# Shaping a minibinder for a DUF1491 domain-containing protein

The surface covered by this 63-residue minibinder runs from the end of a helix, through a loop and across several strands of a DUF1491 domain-containing protein from Alphaproteobacteria. It mixes nonpolar side chains with charged ones. All structures and binding effects here are model predictions, and experiments might show something different.

Target sequence: MTEPRLKARLLVQAILRRYDLEAIPAYIRRKGDPDSGTVLLKIALGPREALLLSQARDAEGRPGWLRQGGGAIAEADAEAAIEKAVKRDPDVYVIEVEDGKGRIFVEGPLL

Starting binder: NEEIRESYQDQLRQLEEYARAKREEVERARSRAARADAERKYRAFQKMYALVARKFQRWLASQ

Predicted structure:
């Protein structure tokens, strides 16, 4: 049985709250559909590197998060991936975080 | 292009609003701990604003 995902608005609010508790700046870079949208999380690590996380499901249909490229990628590549994702699905949220330590405050497994 | 310019402008507008909200929390703080926490958050958003503003300026120069 596939677990339902939180509505995007609630998930985004939870993510922003988690970063706020640690005084890590995070904001809604792009608003998507608050009910059915998915979330892309970009964490700017430094001058030219980022983590880019997208919502995904494992082989059993369980929700989790996929790190694009498996870890840190060039910021230019993260930006290109975001642009492509937004063109494909205009309902997607993009959250941007600035954290050199790359702390990931999302619920669910990293796939 | 126009979409990228608008995106930078929206990002900067949002960061300015977040920083303002934290500045107001500093003014409303009723304890030293709450004030210090709000000040730390205010500075974090100011730093992020400055970084995005520099990226926007560099992007504008490249057009």
């Amino acid at each position: 049985m596939t677990e339902p995902r939180l509505k995007a608005r609630l998930l985004v609010q939870a993510i922003l709250r988690r970063y706020d508790l640690e005084a890590i700046p995070a904001y809604i870079r792009r608003k998507g559909d608050p009910d059915s949208g998915t979330v892309l999380l970009k964490i700017a690590l430094g001058p030219r590197e980022a983590l880019l996380l997208s919502q995904a499901r494992d082989a059993e249909g369980r929700p989790g998060w996929l790190r694009q490229g498996g870890g840190a990628i060039a910021e230019a590549d993260a930006e290109a991936a975001i642009e492509k994702a937004v063109k494909r699905d205009p309902d997607v949220y993009v959250i941007e975080v600035e954290d050199g330590k790359g702390r990931i405050f999302v619920e669910g497994p990293l796939l | 292009n126009e979409e990228i310019r608008e995106s930078y402008q929206d990002q900067l507008r949002q960061l300015e609003e977040y920083a303002r909200a934290k500045r107001e929390e500093v003014e409303r703080a009723r304890s030293r701990a709450a004030r210090a926490d709000a000040e730390r958050k205010y500075r974090a958003f100011q730093k992020m604003y400055a970084l995005v503003a520099r990226k926007f300026q560099r992007w504008l120069a490249s057009q």

Each design edits the running best, which is initially the starting binder. Residues belong to the binder unless marked as the target's.

## Helix 2 over the target's loop and strands

Problem: Asp37, on helix 2, has no steady contact with the target. Does Asp37Leu make a better or a worse predicted binder?

Solution: A far better one in the model, and it becomes the running best. Leu37 only grazes target Ala23, so the gain may come from removing a negative charge near target Asp20 and Glu22.

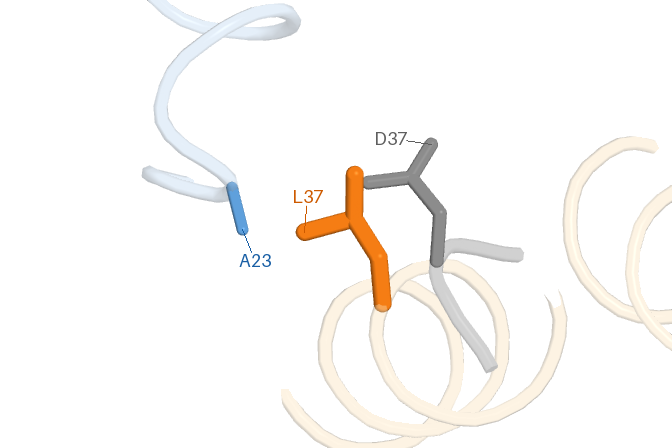
Asp37Leu beside target Ala23, with the old side chain gray, the new one orange and the target blue. Dashes in these pictures mark polar contacts in a single prediction; the text counts only contacts that most of the models share.

Problem: Met48, on helix 2, rests against target Pro25, Tyr27, Val97 and Glu98. Does Met48Ile lose or gain predicted affinity?

Solution: It loses a great deal in the prediction and is dropped. Ile48 reaches only target Pro25 and Glu98, and Gln11 stops packing against target Tyr27. A short, branched side chain probably cannot spread over this surface as methionine does.

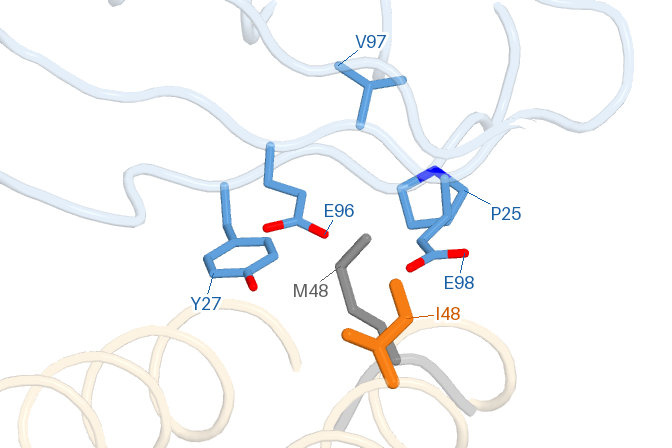
Met48Ile with target Pro25, Tyr27, Glu96, Val97 and Glu98.

## Helix 1 along the target's strand

Problem: Gln11, on helix 1, hydrogen-bonds to target Tyr27 and lies against it and target Arg29. The claim is that Gln11Phe improves predicted binding. Agree or disagree?

Solution: Disagree; predicted binding is far worse, so Gln11 stays. The model cannot place this design reliably. Phenylalanine adds bulk and cannot form the hydrogen bond, either of which may matter.

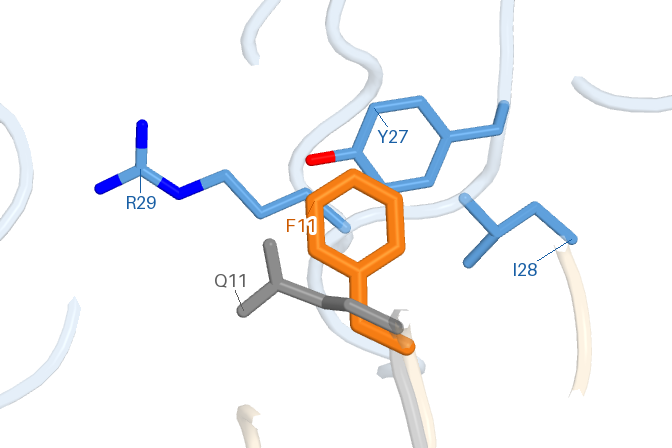
Gln11Phe laid onto the earlier design's pose, with target Tyr27, Ile28 and Arg29.

Problem: Leu15, a turn further along, leans on target Tyr27. Is predicted binding preserved, improved or reduced after Leu15Met?

Solution: Improved in the model, and the edit is carried forward. Met15 meets the same ring, while Gln14 loses its hydrogen bond to the backbone of target Ile28. These contacts do not explain the gain.

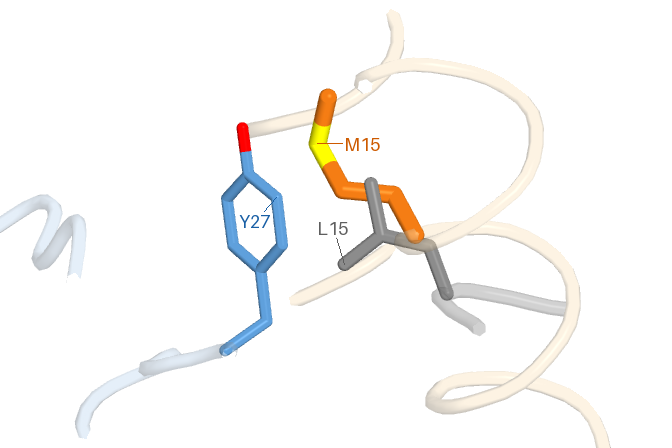
Leu15Met beside target Tyr27.

Problem: Tyr18, on helix 1, packs against target Tyr27 and hydrogen-bonds to the backbone of target Ile28. Is predicted binding impaired by Tyr18Ile?

Solution: Yes, the model has it severely impaired, so Tyr18 stays. Ile18 still meets target Tyr27 but lacks the hydrogen bond. Gln14 regains its own backbone bond while coming off target Tyr27, and Phe45 leaves target Ala26. Tyrosine's reach and hydroxyl probably help seat the helix.

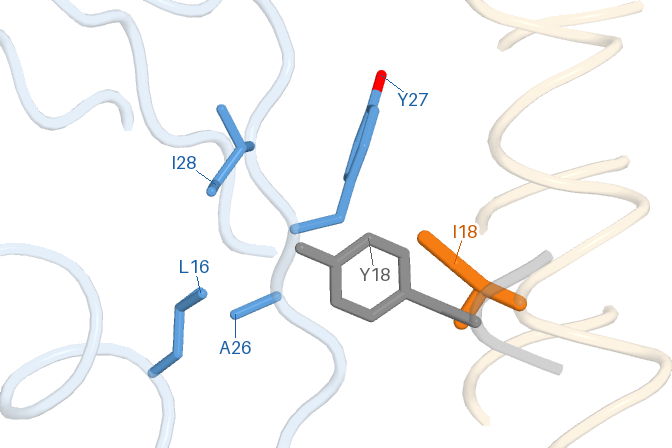
Tyr18Ile with target Leu16, Ala26, Tyr27 and Ile28.

## Helix 2 around target Ala23 and Pro25

Problem: Arg40, on helix 2, lies against target Ala23. Would you expect Arg40Trp to make a better or a worse binder?

Solution: A far worse predicted binder, which is set aside. No dependable pose emerges. A broad, rigid ring may suit this loop poorly, and the edit also removes a positive charge near target Glu22.

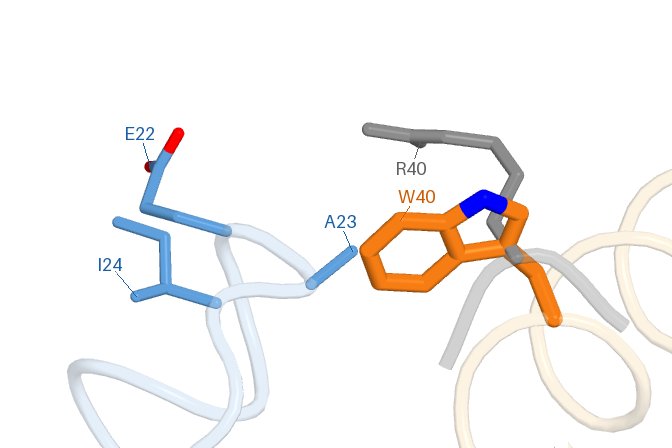
Arg40Trp with target Glu22, Ala23 and Ile24.

Problem: Met48 now touches target Pro25, Tyr27 and Glu98. Relative to the running best, does Met48Tyr lose or gain predicted affinity?

Solution: Predicted affinity falls sharply, and Met48 stays. The design's placement is uncertain, so its contacts are unknown. A stiff aromatic ring plausibly cannot follow the surface as a flexible chain can.

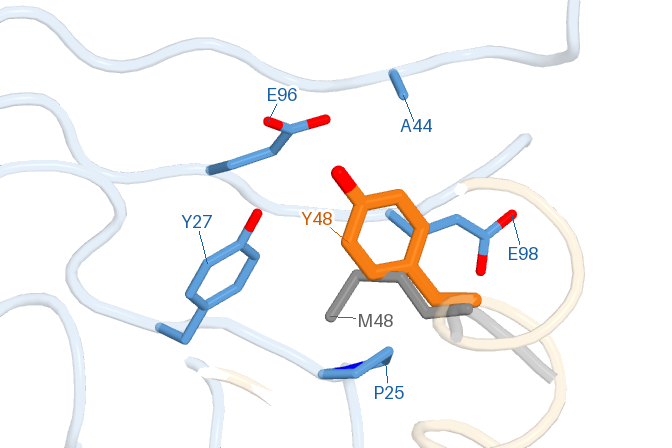
Met48Tyr laid onto the earlier design's pose, with target Pro25, Tyr27, Ala44, Glu96 and Glu98.

Problem: Phe45, on helix 2, covers target Pro25 and Ala26. The claim is that Phe45His gives a better predicted binder. Agree or disagree?

Solution: Disagree; it is predicted to bind far worse and is not kept. The model finds no convincing arrangement. Histidine is smaller and more polar than phenylalanine, and is probably a poor partner for these nonpolar residues.

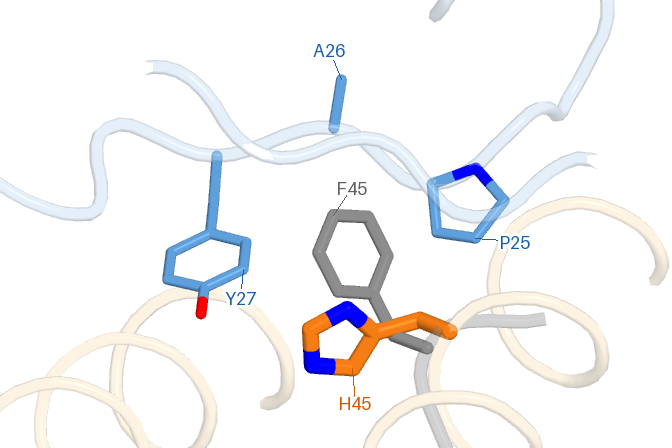
Phe45His laid onto the earlier design's pose, with target Pro25, Ala26 and Tyr27.

## Around target Asp20, Ala23 and Tyr27

Problem: Leu37 grazes target Ala23, while Lys41, a turn along helix 2, touches target Ala23 and Asp20 and forms a salt bridge with the latter. Is predicted binding preserved, improved or reduced after Leu37Ile+Lys41Met?

Solution: Greatly reduced in the model, so neither edit is kept. Ile37 packs against target Ala23, and Met41 against target Asp20, Ala23 and Ile24. The salt bridge goes but packing grows, so the contacts give no clear cause, and neither edit can be blamed alone.

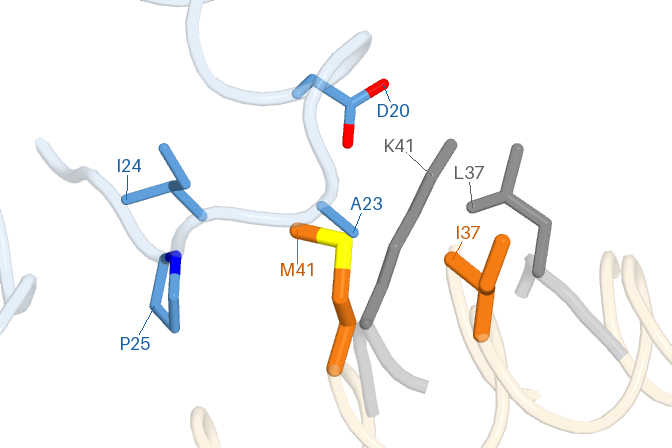
Leu37Ile+Lys41Met with target Asp20, Ala23, Ile24 and Pro25.

Problem: Met15 rests on target Tyr27, and Lys41 still pairs with target Asp20 and touches target Ala23. Is predicted binding impaired by Met15Ile+Lys41Gly?

Solution: Not at all; predicted binding is enhanced, and both edits join the running best. Ile15 stays on target Tyr27, and Gly41 just brushes target Ala23. Gln14 recovers its bond to the backbone of target Ile28, and Leu37 settles against target Leu21 and Ala23. The salt bridge appears dispensable. Removing bulk at position 41 may let helix 2 sit closer, which methionine would not allow, though the two edits' effects cannot be separated.

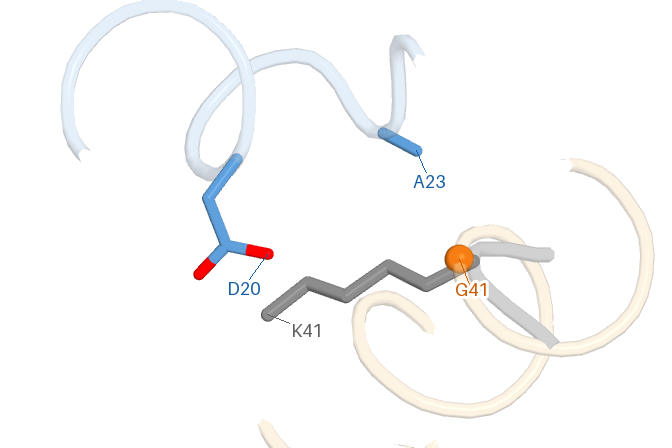
Lys41Gly with target Asp20 and Ala23.

Problem: Leu37 now lies against target Leu21 and Ala23. Does Leu37Ala make the predicted binder better or worse?

Solution: Neither; predicted binding stays comparable, and the running best keeps Leu37. Ala37 has no lasting target contact, Arg40 comes off target Ala23, and Glu25 is no longer near the like charge of target Asp20. This suggests that being rid of aspartate matters more here than leucine's packing.

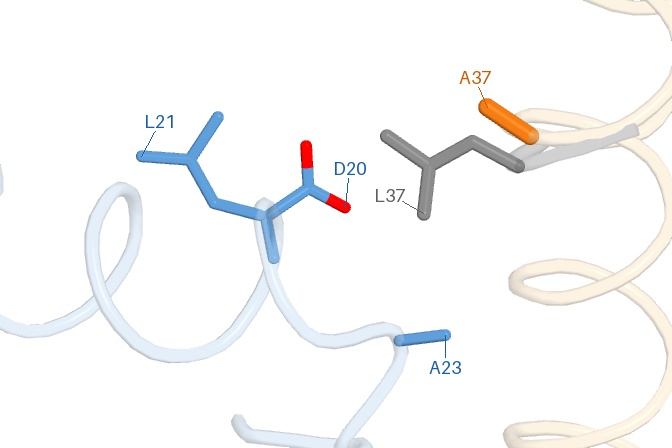
Leu37Ala with target Asp20, Leu21 and Ala23.

## Helix 2 near target Glu75 and Glu96

Problem: Lys55, late in helix 2, forms a salt bridge with target Glu75 but sits near positively charged target Lys42. Does Lys55Glu lose or gain predicted affinity?

Solution: It loses heavily in the prediction, so Lys55 stays. No trustworthy pose results. Glutamate could in principle pair with target Lys42, but losing the bridge and repelling target Glu75 probably outweigh that.

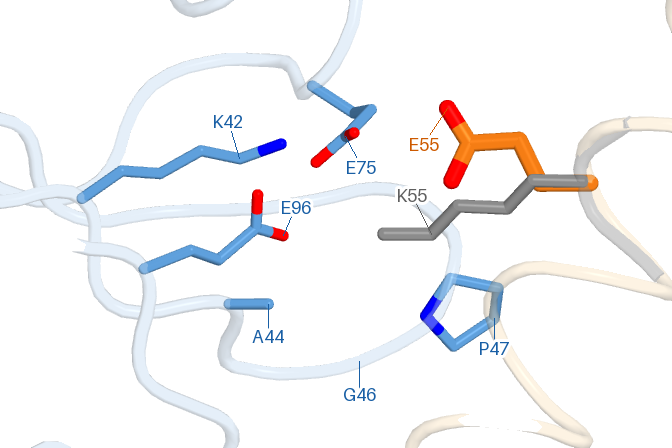
Lys55Glu laid onto the earlier design's pose, with target residues including Lys42, Glu75 and Glu96.

Problem: Lys55His changes the same lysine, which bridges to target Glu75 beside target Lys42. The claim is that it improves predicted binding. Agree or disagree?

Solution: Disagree; modelled binding is far worse, and the edit is dropped. Placement is again uncertain. Histidine is shorter and mostly uncharged, so both replacements suggest a need for a long, positive side chain.

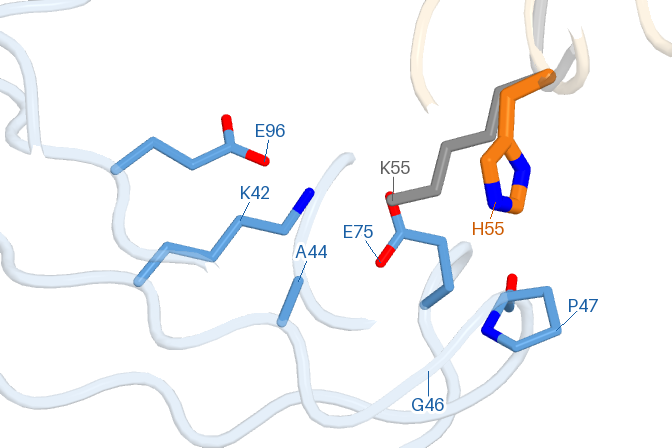
Lys55His laid onto the earlier design's pose, with target residues including Lys42, Glu75 and Glu96.

Problem: With Ile15 and Gly41 in place, Met48 spans target Pro25, Tyr27, Glu96, Val97 and Glu98. Is predicted binding preserved, improved or reduced by Met48Tyr in this setting?

Solution: Greatly reduced in the model, and Met48 remains. Tyr48 hydrogen-bonds to target Glu96 and touches target Tyr27 and Glu98, but gives up target Pro25 and Val97. Leu51 also leaves target Glu98, and Lys55 is no longer near target Lys42. The new bond apparently cannot repay the lost packing.

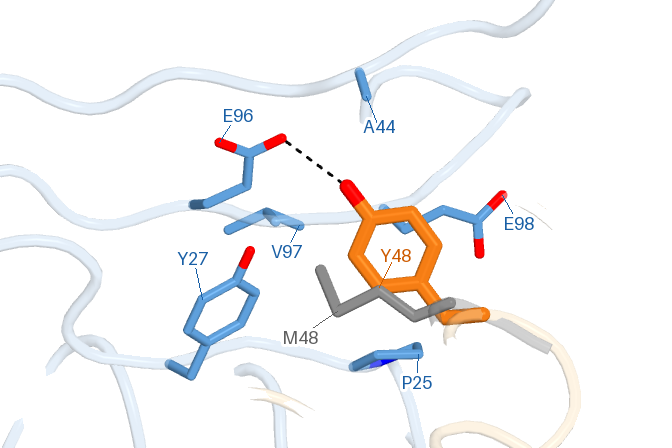
Met48Tyr with target Pro25, Tyr27, Ala44, Glu96, Val97 and Glu98.

## The target's loop and adjoining strand

Problem: Arg40 rests against Ala23 in the target's loop. Is predicted binding impaired by Arg40His?

Solution: Yes, the predicted loss is large, so Arg40 stays. His40 only skims target Ala23, and Leu37 loses target Leu21. As with tryptophan, a ring seems unable to replace arginine's flexible reach or its charge.

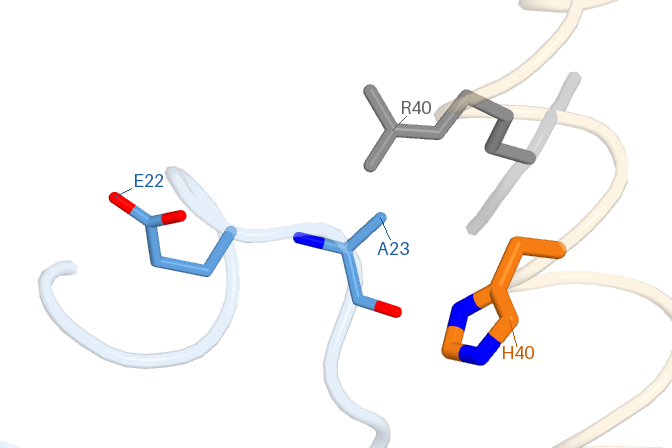
Arg40His with target Glu22 and Ala23.

Problem: Tyr18 lies on target Tyr27 and bonds to the backbone of target Ile28, while Arg40 touches target Ala23. Does Tyr18Met+Arg40Ile make a better or a worse predicted binder?

Solution: A far worse one in the model, and neither edit is kept. Met18 scarcely reaches target Ala26, while Ile40 still meets target Ala23. Gln14 gains packing against target Ile28, but Leu37 leaves target Leu21 and Phe45 leaves target Ala26. Either edit could be responsible, since other replacements at each position also fare poorly.

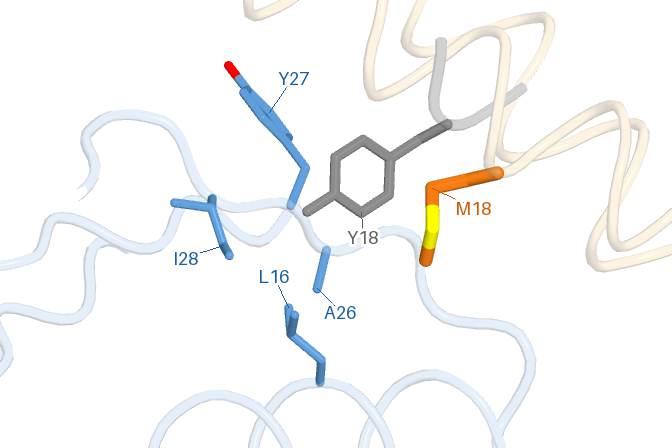
Tyr18Met with target Leu16, Ala26, Tyr27 and Ile28.

## The whole interface

The overall best design carries Leu15Ile+Asp37Leu+Lys41Gly. It is predicted to bind far better than the start, and its interface is modelled with confidence.

Final binder: NEEIRESYQDQLRQIEEYARAKREEVERARSRAARALAERGYRAFQKMYALVARKFQRWLASQ

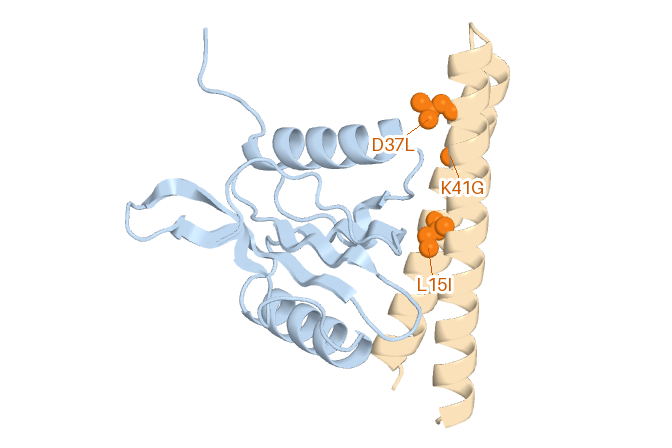
The final complex, with the target pale blue, the binder pale orange and the side chains that differ from the start as orange spheres.

What does this target want from a binder? The predictions favor covering target Pro25 and Tyr27 while hydrogen-bonding to the backbone of target Ile28. On helix 1, that means polar Gln11, a nonpolar side chain such as isoleucine at 15, and Tyr18 with its ring and hydroxyl. Gln14 also bonds to that backbone, though no edit tests it.

On helix 2, they favor a nonpolar ring at 45, flexible methionine at 48, and long, positive side chains at 40 and 55. Position 37 accepts leucine or alanine, and 41 can be as small as glycine, at least alongside Ile15.

They argue against aspartate at 37, phenylalanine at 11, isoleucine at 18, rings at 40, histidine at 45, branched or aromatic replacements at 48, and giving up the positive charge that faces target Glu75.